# An antibody Fv against a DUF3791 domain-containing protein

The surface covered by this antibody Fv centred on a short loop and the helices on either side of it, where aromatic side chains lay among hydroxyl groups and acids. The target was a DUF3791 domain-containing protein from the FCB group of bacteria, possibly one domain of a longer chain. All structures and binding effects here are model predictions, and experiments might show something different.

Target sequence: MTYEQLDFTTYCIGLLACRLGMNQRDVYDKLKESSILDDYIVKAYEVLHTFSSDYIADDLLGYMKEKGVIE

Starting Fv: VH: QVQLVQSGAEMKKPGSSVKVSCKASGGSFNKFNIDWVRQAPGQGLEWMGGINRDFGTTKYAEKFQGRLTITADRATNTAYMELSSLRFEDTAIYYCARDSAEYQALGNMAYWGQGTLVTVSS VL: DIVMTQSPLSLPVTPGEPASISCRSNQSLEYGGGKTALNWYLQRPGQSPQVLIYFVYKQAPGVPDRFSGSGSGTDFTLKISRVEAEDVGVYYCMQIAQLPPTFGPGTKVDIK

Modelled complex:
């Protein structure tokens, strides 16, 4: 994981924590459990970091629902 | 409805600079990415660069790095591009574009300005 | 940079008939999560480009149902189920899977 990927991952966790009303550790755990963190957020950094905050938050929420880690 | 209005046509000499403006009406640039694309006469489309409003980062195609500057003014809802050291090959129509609320990403160009013809000649 | 190609470069059409435009990339446009970063644009004569399709399949608002996209990986198709006279112009595919975004060379659609 590069420094830029880590910075972006932390940013995404913060966005989702705000949207879900959860602490960041619980968001991290759900993203790790679903493999979204490693296989999407980190791996697709080159595309995802060009997205706006509202778009990436909605996209990640949808993906988490699809994976069954949130309602 | 979002409408992007660009500044008027420019006649420039080689070695000079041009600054093109792009003003949004019926919407705001504050949350949206703005991209610049050019089209030489009879040619296809070429992405030049863009600005991500959320991160405040600017990206440039490598061939324009060092002579293209993209900025935005939140107060006037206007984006700018400035291309320096103009050459005859820079003669083109220059477009600005904004993404949609549905697909907000740099390069995801939904709404386009009318274009600004920049002609570089001696 | 990802190189995009299109086929054919010129496509004469008869109104009422289907039409198909091919787009190819020299690298996969898949970026993760089952998603592929390929858009289609139409530039009508004397006009700015307009988006038709996002992310291979997703029709932009206000675009007629006769336009559809398909494909995966490096091979993509835009289909017009019934060509209308207003469909003339140059069609471009474009990738955003990697900066810089790059366009195909365009396919000029004309009424024959």
């Amino acid at each position: 994981m590069t420094y830029e990927q880590l910075d972006f991952t932390t940013y995404c966790i913060g966005l989702l924590a705000c949207r879900l009303g959860m602490n960041q550790r619980d968001v991290y755990d759900k993203l790790k459990e679903s493999s979204i963190l490693d296989d999407y957020i980190v791996k697709a950094y080159e595309v995802l970091h060009t997205f706006s905050s509202d778009y990436i938050a909605d996209d990640l929420l949808g993906y988490m629902k699809e994976k069954g880690v949130i309602e | 409805q979002v409408q992007l209005v660009q500044s008027g046509a420019e006649m420039k000499k080689p070695g000079s600079s041009v600054k093109v403006s792009c003003k949004a009406s019926g919407g705001s640039f504050n949350k949206f990415n703005i991209d610049w694309v050019r089209q030489a006469p009879g040619q296809g489309l070429e992405w030049m660069g863009g600005i991500n409003r959320d991160f405040g980062t600017t990206k440039y195609a490598e061939k324009f790095q060092g002579r293209l500057t993209i900025t935005a003014d939140r107060a006037t809802n206007t984006a700018y591009m400035e291309l320096s050291s103009l050459r005859f090959e820079d003669t083109a129509i220059y477009y600005c574009a904004r993404d949609s609320a549905e697909y907000q990403a740099l390069g995801n160009m939904a709404y386009w300005g009318q274009g600004t013809l920049v002609t570089v000649s001696s | 940079d990802i190189v995009m190609t299109q086929s054919p470069l010129s496509l004469p059409v008869t109104p009422g008939e289907p039409a198909s435009i091919s787009c190819r990339s020299n690298q996969s446009l898949e970026y993760g999560g089952g998603k592929t970063a390929l858009n289609w644009y139409l530039q009508r004569p004397g006009q700015s480009p307009q988006v038709l399709i996002y992310f291979v399949y997703k029709q932009a608002p206000g675009v007629p149902d006769r336009f559809s996209g398909s494909g995966s990986g490096t091979d993509f198709t835009l289909k017009i189920s019934r060509v209308e006279a207003e469909d003339v112009g140059v069609y471009y595919c474009m990738q955003i899977a990697q900066l810089p975004p790059t366009f195909g060379p365009g396919t000029k659609v004309d009424i024959k």

Residues are numbered sequentially along each chain, not by an antibody scheme. The target's loop comprised F51 and S52, with Y40, V47 and T50 before it and S53, D54 and Y55 after it. Each variant was built on, and compared with, the best design so far, called the incumbent.

## The target loop and its flanking helices

With heavy-chain K31->Y/Q104->Y, binding to the target would probably have been compromised. In the starting design, K31 in CDR-H1 formed a salt bridge with target D54, while Q104 in CDR-H3 hydrogen-bonded to target S52 and lay against Y55. The variant could not be placed reliably, so its contacts are unknown. Losing the positive charge or crowding the loop with a ring could each have been responsible.

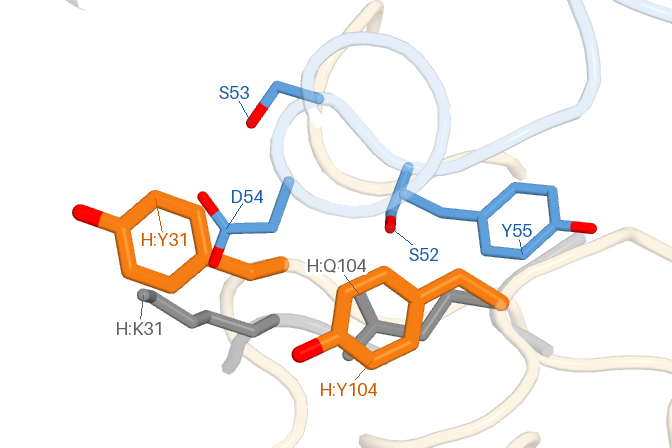
Heavy-chain K31->Y/Q104->Y near target S52, S53, D54 and Y55, with old side chains in gray, new ones in orange and target residues in blue. In every panel, a dashed line is a polar contact in that particular model; the text counts only contacts that most of the models share.

Once heavy-chain N52->D and light-chain Y31->F were engineered in, the target was predicted to find the Fv a looser partner. N52 in CDR-H2 had hydrogen-bonded to the backbone of target T50, and Y31 in CDR-L1 had rested on target Y40, A44 and V47. No dependable pose emerged. Aspartate cannot donate a hydrogen bond as asparagine does, which may have mattered, though the lost tyrosine hydroxyl could not be excluded.

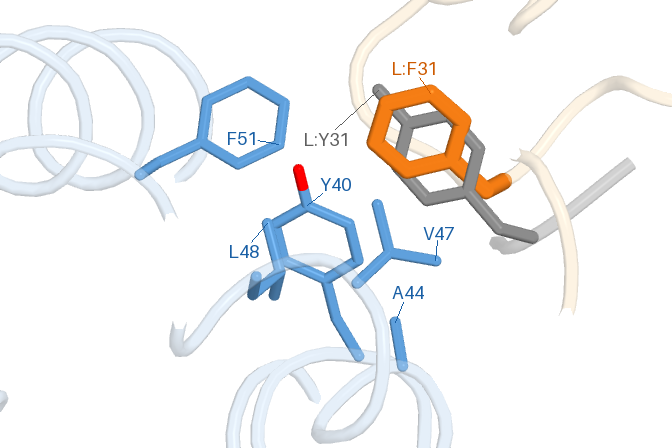
Light-chain Y31->F beside target Y40, A44, V47, L48 and F51.

Carrying heavy-chain N52->D/F55->D/Y103->L, the modelled complex appeared less stable than the incumbent. Besides altering N52, this removed the CDR-H2 ring that met target F8 and Y11 and the CDR-H3 ring that met target Y55. The binding geometry was again uncertain. An aspartate facing aromatic side chains would plausibly give up water for little return, but no change was tested alone.

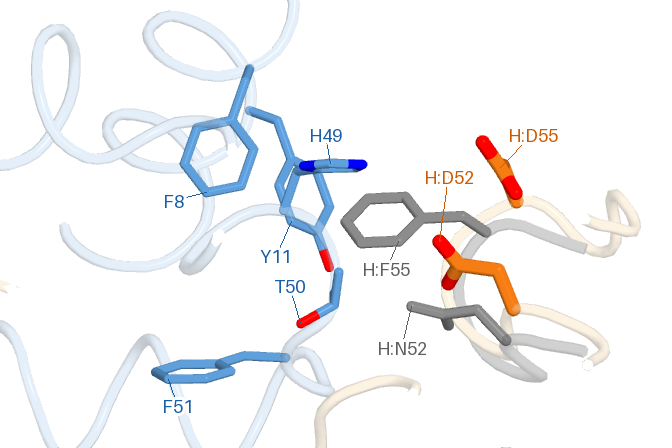
Heavy-chain F55->D and N52->D, laid onto the earlier design's pose, near target F8, Y11, H49, T50 and F51.

Heavy-chain N33->Y/Q104->V together with light-chain Y31->V probably made a worse binder. N33 in CDR-H1 had only grazed target T50 and S52, and tyrosine added considerable bulk there. The valines removed the amide of Q104 and the broad ring of Y31. Without a trustworthy pose, these effects could not be separated, and the starting design remained the incumbent.

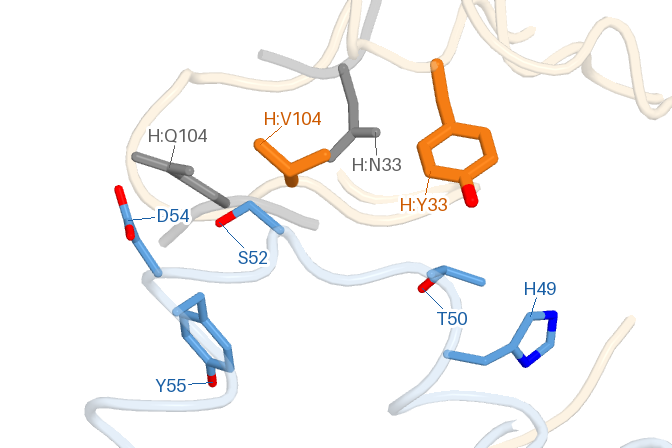
Heavy-chain Q104->V and N33->Y around target H49, T50, S52, D54 and Y55.

## CDR-H3 and its neighbours

Heavy-chain A105->G likely made the Fv a tighter binder than the incumbent, and it was carried forward. The alanine had pressed against target F51, whereas glycine only brushed T50 and F51. Heavy-chain N33 gained a hydrogen bond to the T50 backbone, and the backbone of heavy-chain E102 gained one to target Y55. Some contacts went, including that of heavy-chain Y103 with Y55 and the backbone pairing of Q104 with S52. Removing the methyl group, or freeing the backbone, may have let the loops settle more comfortably.

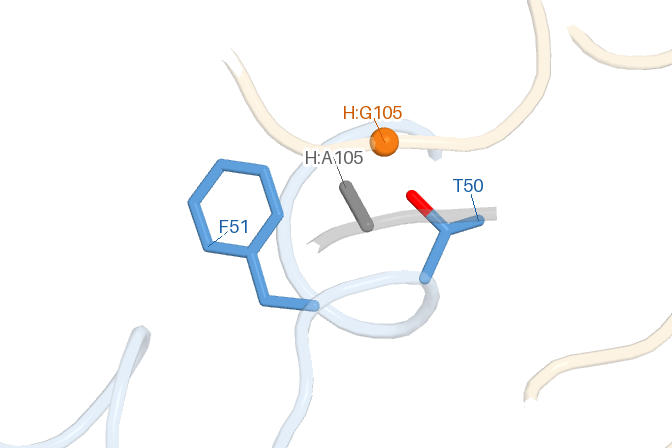
Heavy-chain A105->G next to target T50 and F51.

When heavy-chain Q104->S was applied, binding was predicted to strengthen, and this variant became the incumbent. Glutamine had hydrogen-bonded to both the side chain and backbone of target S52. Serine kept the bond to the backbone and sat against F51 as well as Y55, although the backbone bonds from heavy-chain 102 and 104 to Y55 disappeared. A short polar side chain seemed to fit well enough to outweigh the lost hydrogen bonds.

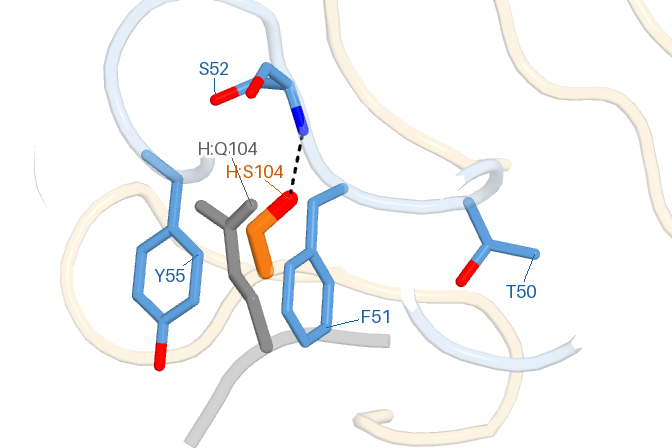
Heavy-chain Q104->S among target T50, F51, S52 and Y55.

With heavy-chain D54->T/A101->V/S104->T, binding would probably have been severely compromised. D54 in CDR-H2 had hydrogen-bonded to the side chain and backbone of target S53, and threonine did neither. Position 101 stayed marginal to target Y55, while T104 preserved the serine's contacts and added one with S52. Heavy-chain K59 also left target H49, and light-chain L99 lost its backbone bond to target E46. The missing S53 bonds were the most visible suspect, though crowding at 104 was also possible.

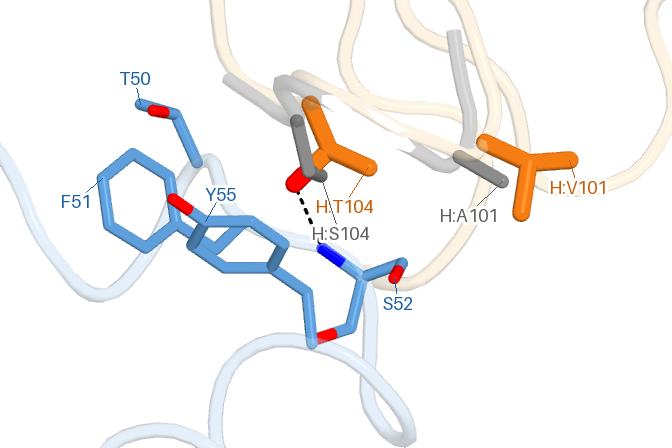
Heavy-chain S104->T and A101->V near target T50, F51, S52 and Y55.

Given heavy-chain L106->K and light-chain Y31->N, the Fv was expected to be a far looser partner for the target. L106 had leaned on target T50 and bonded to it through its own backbone, while Y31 covered target V47. The variant had no well-defined position on the target. Both changes put polar groups where hydrophobic surface had made contact, a plausible reason for the result.

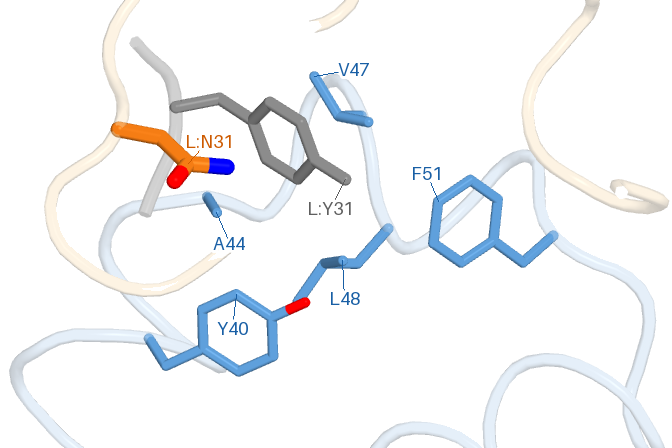
Light-chain Y31->N, laid onto the earlier design's pose, beside target Y40, A44, V47, L48 and F51.

## CDR-H2 and CDR-L3

Carrying heavy-chain R53->M/D54->E and light-chain A97->V, the modelled complex appeared more stable than the incumbent, and all three changes were kept. The longer glutamate retained the hydrogen bonds to target S53 but no longer lay against S52. Heavy-chain 53 had no persistent target contact before or after, and light-chain 97 stayed at the fringe of target E46 and V47.

Elsewhere, heavy-chain K59 gained a hydrogen bond to target H49 and light-chain Y31 regained target Y40, while heavy-chain N52 lost its hold on T50 and F55 left target F8. These mixed shifts did not reveal which change helped.

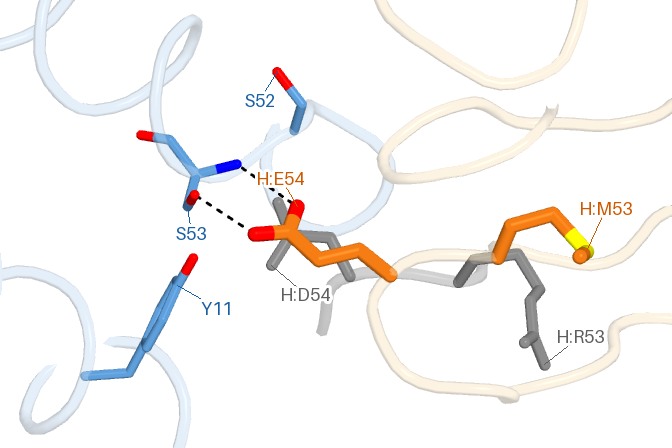
Heavy-chain D54->E and R53->M near target Y11, S52 and S53.

Heavy-chain E54->T with light-chain I96->G probably gave a worse binder. Threonine made no lasting target contact, so the S53 bonds vanished, and position 96 remained peripheral to target V47. Heavy-chain N52 recovered its bond to the T50 backbone, but the heavy-chain K31 salt bridge with target D54 and the K59 bond to H49 were lost. The repeated loss of S53 with threonine suggested that position 54 needed a carboxylate, although glycine might also have loosened CDR-L3.

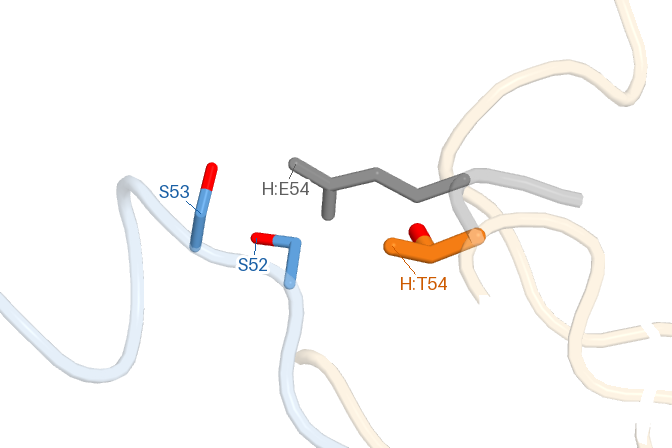
Heavy-chain E54->T beside target S52 and S53.

## CDR-H3 and CDR-L1

Heavy-chain G105->T likely made the Fv a much looser binder than the incumbent. Threonine restored contact with target F51, and the backbone of heavy-chain S104 gained hydrogen bonds to S52. However, heavy-chain N33 lost its bond to the T50 backbone, and E54 lost part of its grip on S53. With glycine ahead of both alanine and threonine, the inference was that a side chain here kept the neighbouring loops from their preferred positions.

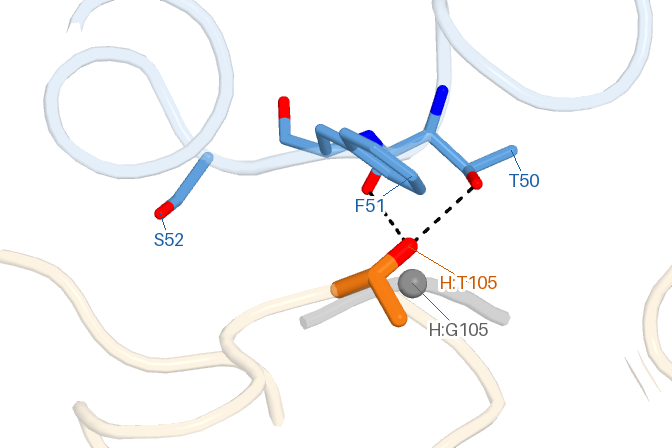
Heavy-chain G105->T against target T50, F51 and S52.

When light-chain G32->L was applied, binding was predicted to weaken sharply. This CDR-L1 glycine had been in only faint contact with target Y40, whereas leucine nestled against Y40 and Y63. The only loss was the close fit of heavy-chain E54 against S53, so the contacts did not explain the size of the drop. The loop may have needed a backbone shape that glycine adopts more easily.

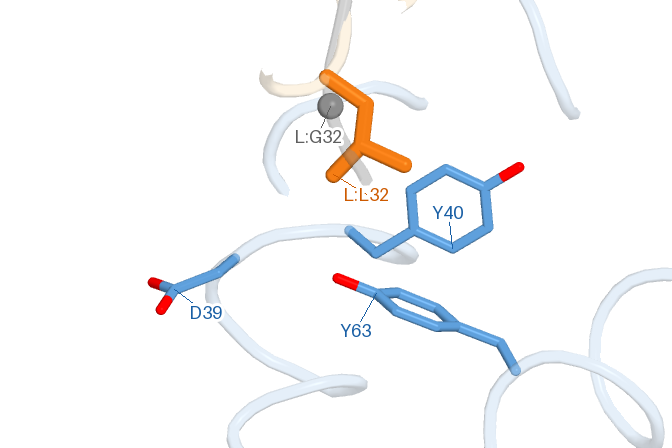
Light-chain G32->L near target D39, Y40 and Y63.

With heavy-chain Y103->F, binding would probably have been about the same, and the incumbent was retained. By this stage the tyrosine only skimmed target Y55, and phenylalanine did likewise. The hydroxyl group seemed to contribute little.

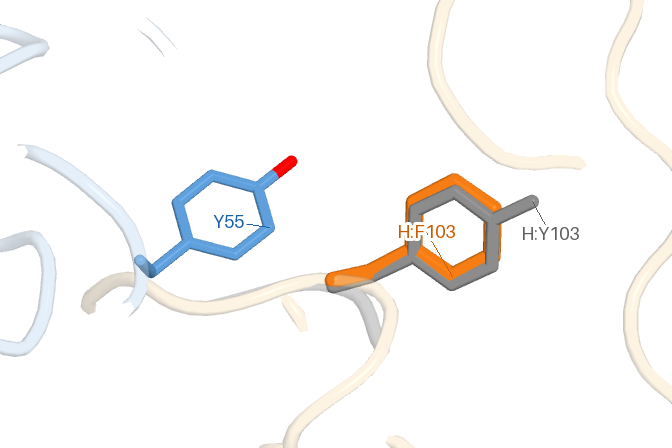
Heavy-chain Y103->F beside target Y55.

Once heavy-chain S104->R was engineered in, the target was predicted to find the Fv a much looser partner. Serine had fitted against target F51 and Y55 while bonding to the S52 backbone, but the arginine variant could not be placed with any certainty. A long, charged side chain was probably hard to accommodate there.

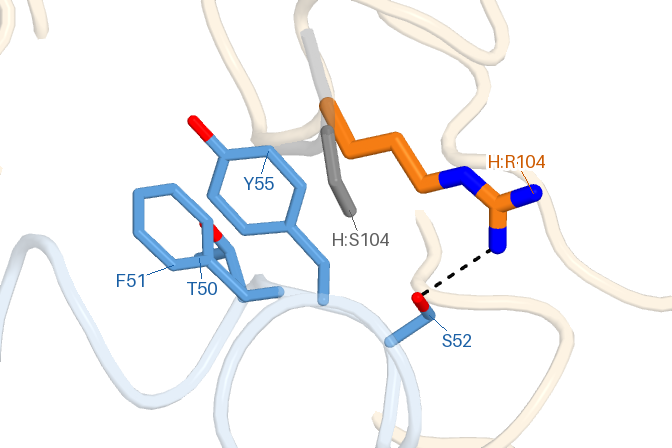
Heavy-chain S104->R among target T50, F51, S52 and Y55.

## Both sides of the target loop

Carrying heavy-chain E54->Y, the modelled complex appeared far less stable than the incumbent. Tyrosine found no consistent partner in place of target S53. The heavy-chain K31 salt bridge and the light-chain L99 backbone bond to target E46 also disappeared. This isolated change supported the view that an acid suited position 54, since a carboxylate can accept hydrogen bonds from both a serine hydroxyl and a backbone amide.

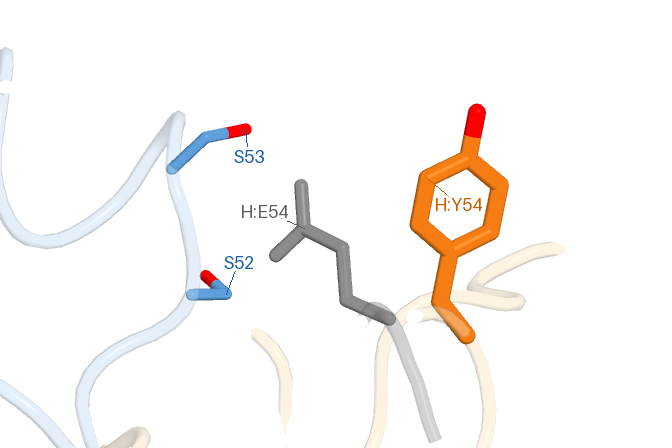
Heavy-chain E54->Y next to target S52 and S53.

Heavy-chain N52->L with light-chain I96->P probably gave a better binder, and the pair entered the incumbent. N52 had by now only slight contact with target T50 and F51, whereas leucine sat firmly against T50. Proline remained at the edge of target V47, but CDR-L1 shifted its contacts. The backbone of light-chain G33 gained hydrogen bonds to target D39 and Y63, and light-chain K35 replaced Y31 against target Y40 while giving up its salt bridge with target D59. Better nonpolar contact at 52 or a stiffer CDR-L3 could have helped, but neither was tested separately.

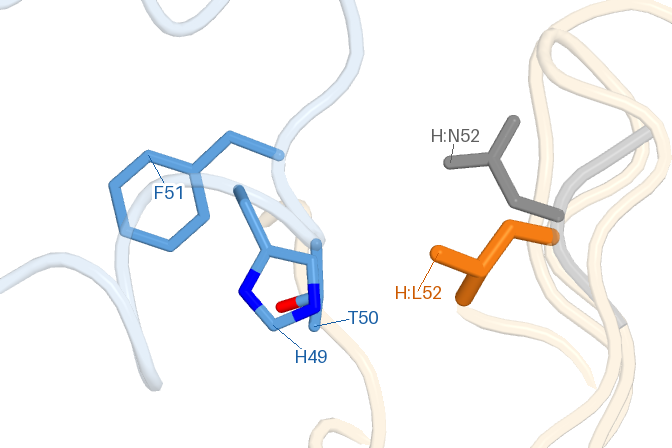
Heavy-chain N52->L near target H49, T50 and F51.

Heavy-chain S104->E likely made the Fv a far looser binder than the incumbent. Glutamate still touched target Y55 but lost F51 and the bond to the S52 backbone. Light-chain K35 recovered its salt bridge, while light-chain G33 lost Y63 and heavy-chain E54 fitted less closely against S53. Because the similarly sized glutamine had bonded to S52, the negative charge was probably part of the problem.

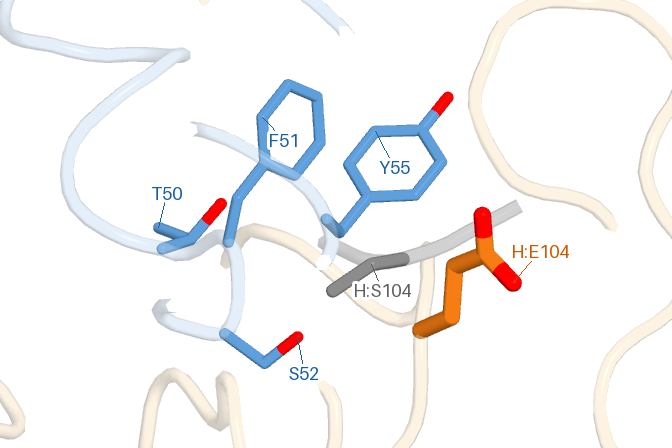
Heavy-chain S104->E among target T50, F51, S52 and Y55.

## What this target wants from a binder

The best design overall carried heavy-chain N52->L/R53->M/D54->E/Q104->S/A105->G and light-chain I96->P/A97->V. It was predicted to bind far better than the starting Fv, with a confidently modelled interface.

Final Fv: VH: QVQLVQSGAEMKKPGSSVKVSCKASGGSFNKFNIDWVRQAPGQGLEWMGGILMEFGTTKYAEKFQGRLTITADRATNTAYMELSSLRFEDTAIYYCARDSAEYSGLGNMAYWGQGTLVTVSS VL: DIVMTQSPLSLPVTPGEPASISCRSNQSLEYGGGKTALNWYLQRPGQSPQVLIYFVYKQAPGVPDRFSGSGSGTDFTLKISRVEAEDVGVYYCMQPVQLPPTFGPGTKVDIK

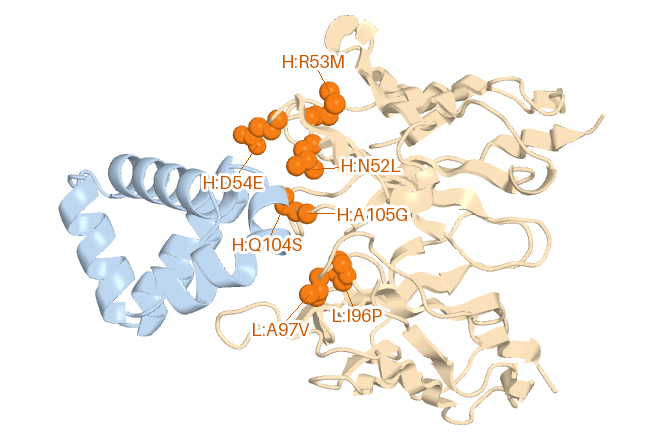
The whole final complex, with the target in pale blue, the binder in pale orange and side chains that differ from the start as orange spheres.

The predictions favored small residues against the target's F51–S52 loop: serine at heavy-chain 104 and glycine at 105. They also favored an acid at heavy-chain 54 to hydrogen-bond with target S53. In the final model, target T50 was held by heavy-chain N33, L52 and L106, while heavy-chain F55 met Y11 and K59 met H49. Light-chain Y31 covered target A44 and V47, K35 lay against Y40, and the backbones of G33 and L99 bonded to the same stretch of the target. Support for these contacts was less direct, since none of those positions was changed alone.

The predictions argued against charged side chains at heavy-chain 104, added bulk at heavy-chain 105 or light-chain 32, and replacing the acid at heavy-chain 54. Aspartate at heavy-chain 52 and substitutions of light-chain Y31 appeared only in combinations predicted to bind worse, while heavy-chain 103 tolerated either tyrosine or phenylalanine. Overall, the models favored a close, uncrowded fit around the target loop, even at the cost of individual contacts.